Let's begin with an antibody Fv and the way it sits on its target, a bacterial DUF5615 family PIN-like protein. Every structure and outcome here is computed, and nothing has been measured in a lab.

Here is the target: MKILLDHNLDRRLKNSLSDFECWTTQEMGWSNAQNGELLSLAEVEGFAVLLTADANIKAQQNLSGRLISVLVLRALNNRLVTHIEMLEDVRSELSKIRKGEVVEIFHR

And here is our starting design: VH: EVQLVESGGGLVRPGRSLRLSCTVSGFLFHYYPMSWVRQAPGKGLEWISFIGDKKNGGTKEYAASVKGRFTISRDDSKNIAYLQMNSLKTEDTAVYYCTRAVGSGSDPGHAAFFNVWGQGTTVTVSS VL: DIQMTQSPSSLSASVGDRVTITCRTSQDISNWLAWYQQKPGKAPKLLIFDADDLRTGVPSRFSGSGSGTVFTLTISSLQPEDFAAYYCQQYYTFPPTFGQGTRLEIK

Backbone model:
Amino acid sequence: MKILLDHNLDRRLKNSLSDFECWTTQEMGWSNAQNGELLSLAEVEGFAVLLTADANIKAQQNLSGRLISVLVLRALNNRLVTHIEMLEDVRSELSKIRKGEVVEIFHR
Amino acid sequence: EVQLVESGGGLVRPGRSLRLSCTVSGFLFHYYPMSWVRQAPGKGLEWISFIGDKKNGGTKEYAASVKGRFTISRDDSKNIAYLQMNSLKTEDTAVYYCTRAVGSGSDPGHAAFFNVWGQGTTVTVSS
Amino acid sequence: DIQMTQSPSSLSASVGDRVTITCRTSQDISNWLAWYQQKPGKAPKLLIFDADDLRTGVPSRFSGSGSGTVFTLTISSLQPEDFAAYYCQQYYTFPPTFGQGTRLEIK
């Protein structure tokens, strides 16, 4: 499963996802891409999931018919340690996420 | 998959011209700047030309060693980048790589690193 | 133009060794530095960008460090597939420039 980390996530998070093929927007040259453009770029290059902290993506984008899915991290802050604490839930959702789905994961 | 395939290399005499093509697939070509990097036999890497994506004005840059003789261009509808090489010299003998470039994003005037490379095409300029 | 000087120019090492390659720049380039690996007869491939950011799929035994004018590439435990040429490249300003390369050979 090929996963893309959005530029609103700390790119060091990929080091805690080494069990997946996890890429960053920075290494792809997509750091300035807006959500619709980002999804199109990622889909063409074979990404299955966009991991993001952008809570607005669910309301802004219709992923029906897309080959890429979105996993949204929702937390009180977006610090690296907070997102690392969510990774067991991320792994669980990645095992069952479907094409074109937007799924939100909440940190407690 | 992301592919860059160079073609058009060959053996030419000094003073002649050659056009290289780089055919791309597996990505949205119009979004990316492109570059050519060459390597003379047994030598290191030398950047020679850059063309920006169309959204950012299609800016062209050249190494001093080729400026005025080489022209970079692109056809986004065909997914092809080109390098027109005029007035070829023996020192232009090299493998020519097409590359996909990544800039710093927010700071114009900076250059780029190269995240995808073609296999290269060989140009030999010899009497 | 920003000159890039790599040291050493060539290196012989054994499998399992720790290897360090240094890149020195003629002016401050912040962290705008990439490292490439090139095997004989093959195109270069990107290992590291932004001085210390490892491209996905590159083995974790590779690491980069430095900022300003001195940068290092380290291979923590050399493997047989790591015998290659290595190049640093600045992208702080046009023209982007490469170091002269470091050839890493089996001892």
């Amino acid at each position: 499963m090929k996963i893309l980390l959005d530029h609103n996530l700390d790119r060091r998070l990929k080091n805690s996802l080494s069990d997946f093929e996890c890429w960053t927007t920075q290494e792809m040259g997509w750091s300035n891409a807006q959500n619709g453009e980002l999804l199109s770029l990622a889909e063409v290059e074979g990404f299955a999931v966009l991991l993001t902290a952008d809570a607005n993506i669910k309301a802004q984008q219709n992923l029906s018919g897309r080959l890429i899915s979105v996993l949204v991290l929702r937390a009180l802050n977006n610090r690296l340690v907070t997102h690392i604490e969510m990774l067991e839930d991320v792994r669980s959702e990645l095992s069952k996420i479907r094409k074109g789905e937007v799924v939100e994961i909440f940190h407690r | 998959e992301v592919q860059l395939v160079e073609s058009g290399g060959g053996l030419v005499r000094p003073g002649r011209s050659l056009r290289l093509s780089c055919t791309v697939s597996g990505f949205l070509f119009h979004y990316y700047p492109m570059s050519w990097v060459r390597q003379a036999p047994g030598k290191g890497l030398e950047w020679i030309s850059f063309i920006g994506d169309k959204k950012n004005g299609g800016t062209k840059e050249y190494a001093a060693s080729v400026k005025g003789r080489f022209t970079i261009s692109r056809d986004d509808s065909k997914n092809i980048a080109y390098l027109q090489m005029n007035s070829l010299k023996t020192e232009d003998t090299a493998v020519y790589y097409c590359t996909r470039a990544v800039g710093s994003g927010s700071d114009p005037g900076h250059a780029a690193f190269f995240n995808v490379w073609g296999q290269g095409t060989t140009v030999t300029v010899s009497s | 133009d920003i000159q890039m000087t790599q040291s050493p120019s060539s290196l012989s090492a054994s499998v399992g060794d720790r290897v360090t390659i240094t890149c020195r720049t003629s002016q401050d380039i912040s962290n705008w530095l990439a490292w490439y690996q090139q095997k004989p007869g093959k195109a270069p491939k990107l290992l590291i960008f932004d001085a210390d950011d490892l491209r996905t799929g590159v083995p974790s035994r590779f690491s980069g460090s430095g900022s300003g004018t001195v940068f290092t590439l380290t291979i923590s435990s050399l493997q047989p597939e790591d015998f290659a040429a290595y190049y640093c490249q600045q992208y702080y300003t046009f023209p982007p420039t490469f170091g002269q390369g470091t050839r890493l050979e089996i001892k």

Numbering runs sequentially along each chain. I label antibody residues heavy or light; the others belong to the target.

The first heavy loop lies against target Trp30 and the helix carrying Glu37, Leu41, Val44 and Glu45. Heavy Arg100 forms a salt bridge with that Glu45. The second light loop meets another patch, pairing aspartates with target Arg11 and Lys14 and hydrogen bonding to Glu27. This design is the current lead, and each variant builds on whichever design holds that place.

## Variant 1

We change heavy Gly26 to Ser, heavy Leu28 to Thr and light Phe49 to Asp. The glycine grazes Val44 and Glu45, the leucine rests on Leu41 and Val44, and the phenylalanine covers Gln26 and Glu27.

This variant is predicted to bind far less avidly than the current lead. It cannot be placed reliably, so we have no new contacts to read. Aspartate may repel Glu27, though the edits cannot be separated.

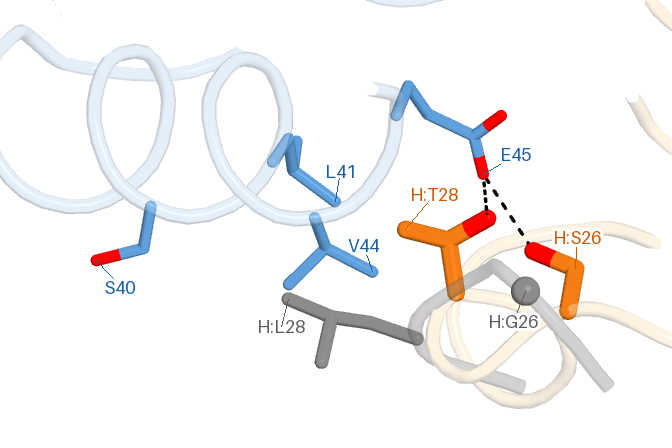
Heavy Leu28 to Thr and heavy Gly26 to Ser, old side chains gray and new ones orange, with target Leu41, Val44 and Glu45 in blue. Each close-up shows one of several predicted models, with close polar atoms joined by dashes; the text goes by what most predictions agree on, which may be fewer bonds.

## Variant 2

Take heavy Leu28 to Gln, heavy Tyr32 to Arg and heavy Arg100 to Ala. The leucine touches the helix, the tyrosine hydrogen bonds to Trp30 and Glu45, and the arginine pairs with Glu45.

The bottom line is much poorer predicted binding, with no dependable structure. Alanine cannot keep the salt bridge, and an arginine elsewhere apparently does not rescue this combination.

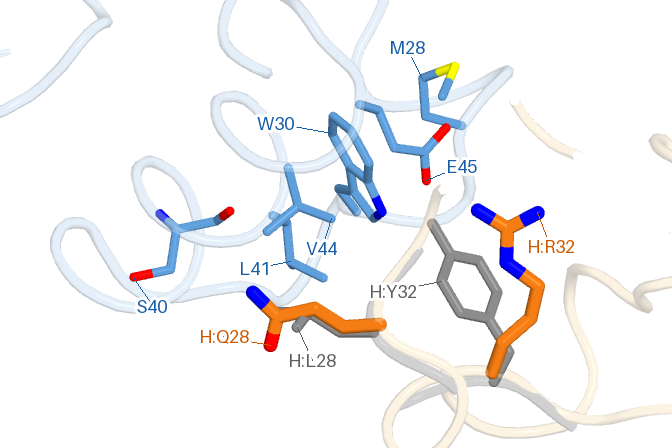
Heavy Leu28 to Gln and heavy Tyr32 to Arg, overlaid on the earlier pose beside target Trp30, Leu41 and Glu45.

## Variant 3

Now we try heavy Leu28 to Ile, heavy Tyr32 to Asn and heavy Lys55 to His. The first two revisit the helix and Trp30 contacts; the lysine only brushes Glu37.

Bearing these substitutions, the antibody is expected to bind far less strongly, and its placement is uncertain. Isoleucine stays hydrophobic, so I suspect the short asparagine, which may not reach Trp30.

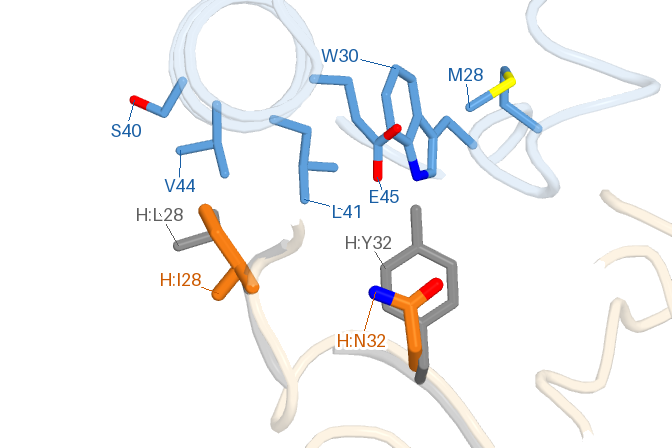
Heavy Leu28 to Ile and heavy Tyr32 to Asn, with target Trp30, Leu41, Val44 and Glu45.

## Variant 4

Here the edits are light Phe49 to His and light Asp53 to Trp. The phenylalanine lies over Gln26 and Glu27, while the aspartate bridges Arg11 and Lys14.

After these edits, we expect a large loss in affinity. No trustworthy pose emerges, but a bulky, neutral tryptophan seems a poor partner for two positive charges.

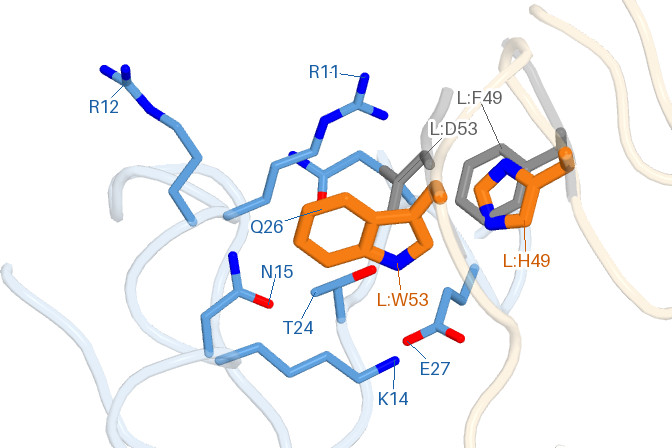
Light Asp53 to Trp and light Phe49 to His, with target Arg11, Lys14, Gln26 and Glu27.

## Variant 5

Consider heavy Arg100 to Gly with light Arg55 to Asn. The first arginine pairs with Glu45; the second skims Lys14, Trp23 and Glu27.

As a result, predicted affinity decreases sharply, and the complex is poorly defined. The missing salt bridge is again a plausible cause, although the light edit could contribute.

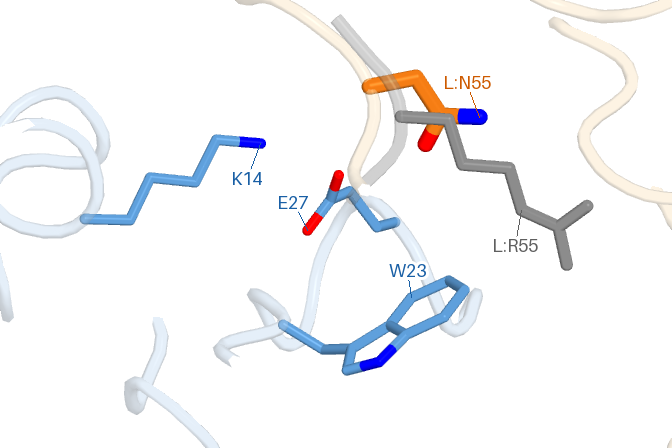
Light Arg55 to Asn, with target Lys14, Trp23 and Glu27.

## Variant 6

We combine heavy Gly105 to Thr, light Phe49 to Leu and light Asp53 to Gly. The original glycine just reaches Asn32, the phenylalanine meets Gln26 and Glu27, and the aspartate holds Arg11 and Lys14.

By prediction, this antibody should bind far less avidly than the current lead. Without a reliable pose, we can only suspect the lost charge, the lost ring, or both.

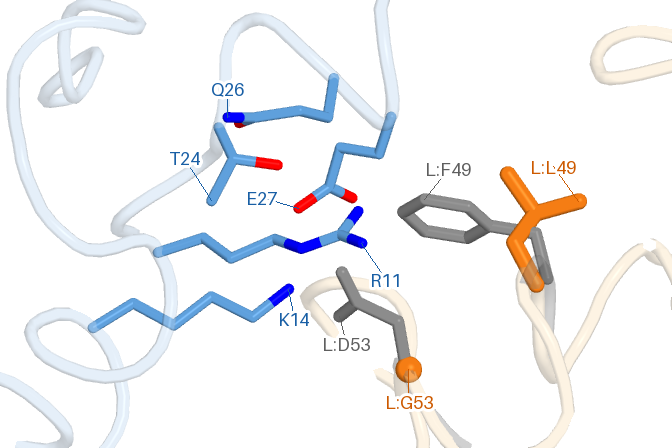
Light Phe49 to Leu and light Asp53 to Gly, overlaid on the earlier pose beside target Arg11, Lys14, Gln26 and Glu27.

## Variant 7

Still on the starting design, we make heavy His30 to Tyr, heavy Gly58 to Tyr and light Thr93 to Ile. None of the old residues consistently touches the target.

The bottom line is improved predicted binding, and all three edits enter the current lead. Heavy Tyr30 now grazes Glu37, while the other two remain out of contact. So faint a touch hardly explains the gain.

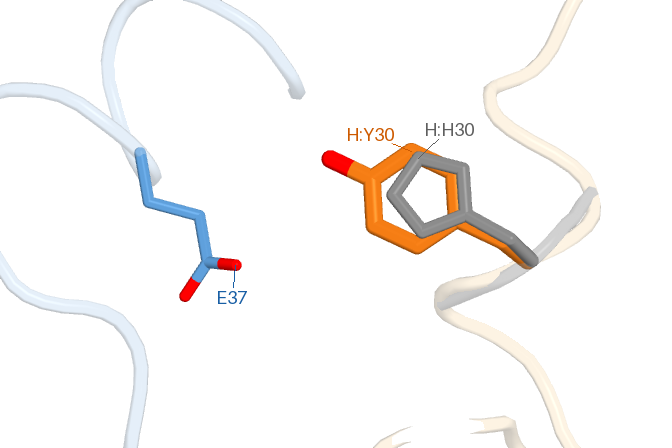
Heavy His30 to Tyr, with target Glu37.

## Variant 8

Next come heavy Phe27 to Tyr and heavy Tyr30 to Glu. The old residues lean on Glu45 and brush Glu37, respectively.

With this pair, the modelled antibody binds less strongly, so we keep the current lead. Heavy Tyr27 still meets Glu45, but heavy Glu30 loses touch with Glu37, perhaps through charge repulsion. Contacts with Met28 appear, while heavy Tyr31 stops packing against Trp30, and light Arg55 against Trp23.

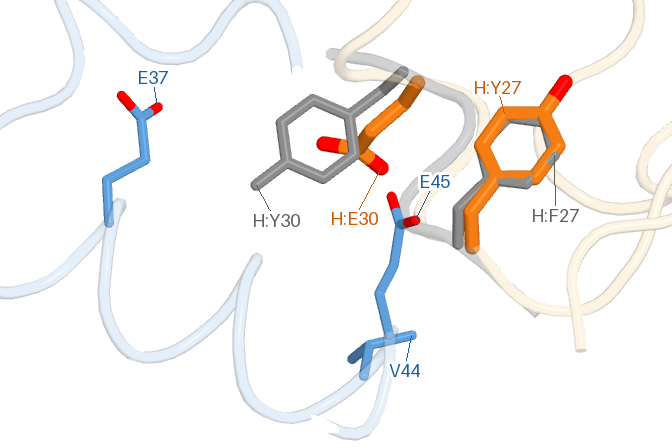
Heavy Phe27 to Tyr and heavy Tyr30 to Glu, with target Glu37, Val44 and Glu45.

## Variant 9

What about heavy Asp53 to Asn and light Pro96 to Ala? Neither original residue has a steady partner on the target.

After these edits, we see a computed gain in affinity, and this becomes the current lead. Neither new residue makes a steady contact either. Yet heavy Tyr30 now hydrogen bonds to Glu37, heavy Tyr31 rests on Ala33, and heavy Tyr32 bonds to the Met28 backbone. The effect looks indirect, perhaps a resettling of the loops.

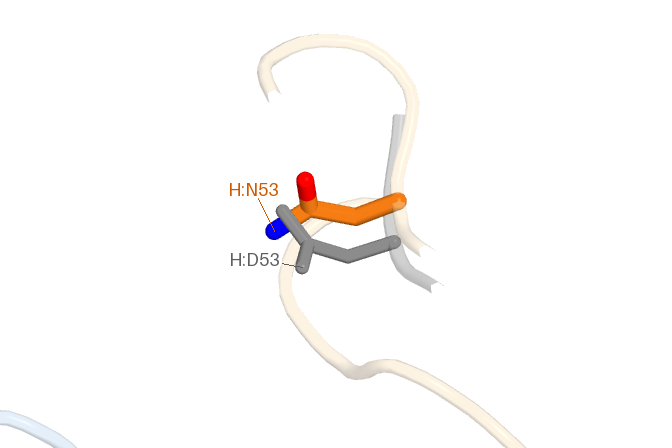
Heavy Asp53 to Asn, with no target residue near enough to draw.

## Variant 10

We turn to heavy Arg100 to Tyr and light Thr56 to Ile. The arginine bridges to Glu45. The threonine touches Trp23 and hydrogen bonds to Lys14, Glu27 and the Cys22 backbone.

Predicted affinity falls steeply as a result, leaving no credible pose. Tyrosine lacks the charge and isoleucine the hydroxyl, so both patches may suffer.

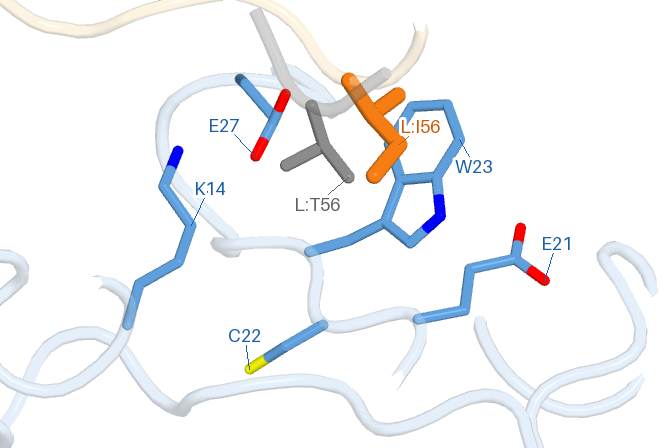
Light Thr56 to Ile, with target Lys14, Cys22, Trp23 and Glu27.

## Variant 11

Try heavy Gly105 to Thr and heavy Ser106 to Asn, two positions in glancing contact with Asn32.

This variant is predicted to bind about as avidly as the current lead, which stays. Both new residues still only graze Asn32, suggesting a tolerant edge. That also points toward the light edits as the trouble in variant 6.

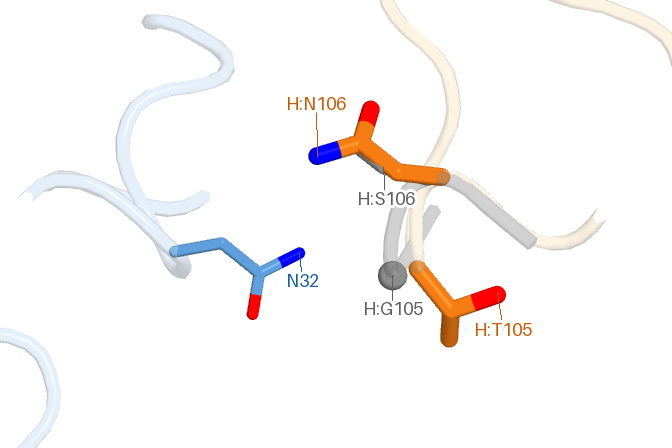
Heavy Gly105 to Thr and heavy Ser106 to Asn, with target Asn32.

## Variant 12

Now we make heavy Leu28 to Ala, heavy Ser104 to Thr and heavy Ser106 to Asn. The leucine covers Ser40, Leu41 and Val44. The first serine has no regular contact, and the second brushes Asn32.

The bottom line is essentially unaffected predicted binding, and we carry nothing forward. Alanine scarcely reaches Leu41 and Val44, heavy Val2 stops packing against Glu45, and the other edits add no contacts. The leucine seems less important than it looks, so its removal need not explain the earlier losses.

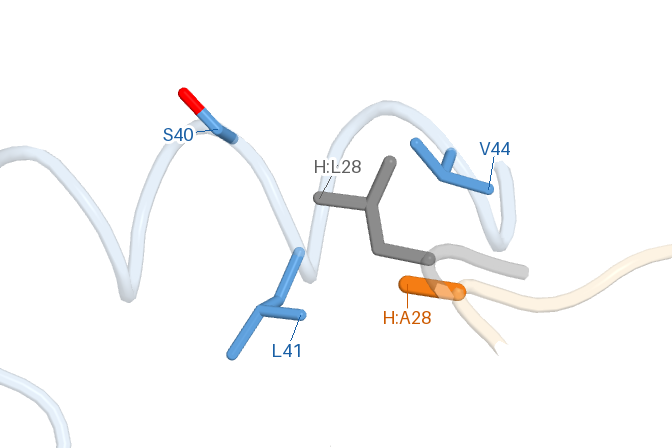
Heavy Leu28 to Ala, with target Ser40, Leu41 and Val44.

## Variant 13

Here we pair heavy Tyr32 to His with light Leu54 to Gln. The tyrosine lies against Trp30 and hydrogen bonds to it, to Glu45 and to the Met28 backbone. The leucine's backbone bonds to Lys14.

Bearing these edits, the antibody is predicted to bind far more strongly, and it becomes the current lead. Histidine keeps only the Trp30 hydrogen bond, glutamine preserves the backbone bond, and heavy Tyr31 gains a bond to the Ala33 backbone. Perhaps a compact polar ring lets the loop settle in a way arginine and asparagine do not, but neither edit is tested alone.

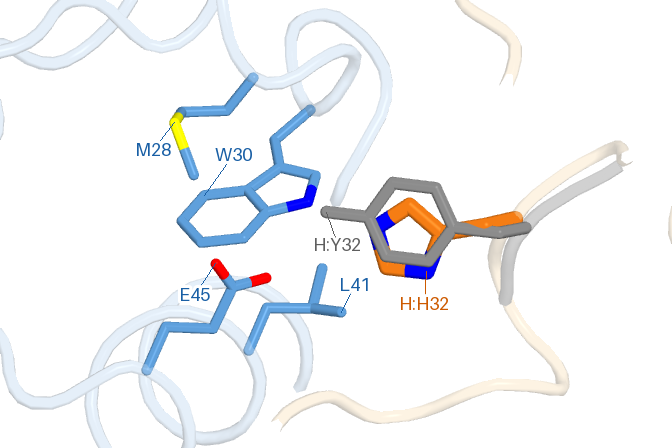
Heavy Tyr32 to His, with target Met28, Trp30, Leu41 and Glu45.

## Variant 14

We change heavy Gly26 to Met, heavy Tyr31 to Gln and heavy Gly105 to Glu. The first glycine skims Val44 and Glu45, the second Asn32. The tyrosine nestles among Trp30, Ala33, Glu37 and Leu41.

After these edits, we expect a large loss in affinity relative to the current lead. Methionine and glutamate remain peripheral. Glutamine touches Leu41 and hydrogen bonds to Glu37, but gives up Trp30 and Ala33, and heavy Tyr30 loses its Glu37 bond. The missing aromatic ring is the likeliest cause.

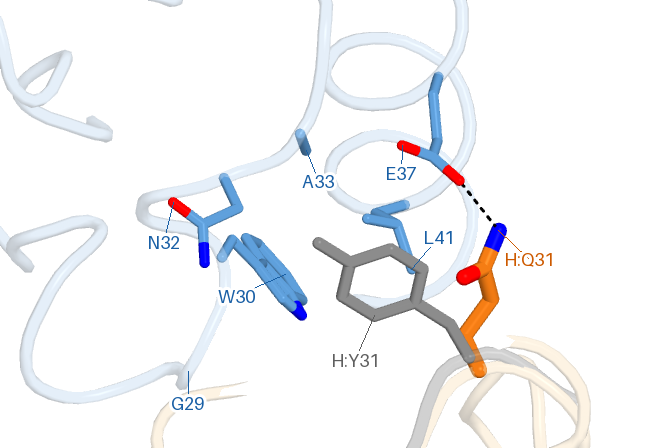
Heavy Tyr31 to Gln, with target Trp30, Ala33, Glu37 and Leu41.

## What the predictions favor

Variant 13 is our best design, with far stronger predicted binding than the start. It carries heavy Tyr30, His32, Asn53 and Tyr58, plus light Gln54, Ile93 and Ala96.

Here is its sequence: VH: EVQLVESGGGLVRPGRSLRLSCTVSGFLFYYHPMSWVRQAPGKGLEWISFIGNKKNGYTKEYAASVKGRFTISRDDSKNIAYLQMNSLKTEDTAVYYCTRAVGSGSDPGHAAFFNVWGQGTTVTVSS VL: DIQMTQSPSSLSASVGDRVTITCRTSQDISNWLAWYQQKPGKAPKLLIFDADDQRTGVPSRFSGSGSGTVFTLTISSLQPEDFAAYYCQQYYIFPATFGQGTRLEIK

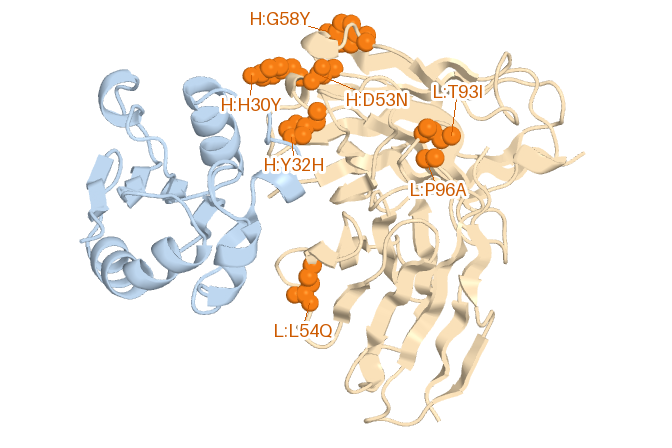
The final complex, with the target pale blue, the antibody pale orange and side chains that differ from the start as orange spheres.

So what does this target want? Around Trp30 and Glu37, the predictions favor rings that can also hydrogen bond: heavy Tyr30, Tyr31 and His32. They favor matched charges, with heavy Arg100 facing Glu45, light Asp50 facing Arg11, and light Asp53 facing both Arg11 and Lys14. Near Glu27, they favor aromatic light Phe49 and the hydroxyl of light Thr56. Heavy positions 28 and 104 to 106 appear more forgiving.

Because the edits come in groups, these remain inferences. Still, the predictions advise against breaking the salt bridges, removing the ring of heavy Tyr31, or placing acidic side chains beside target Glu27 and Glu37.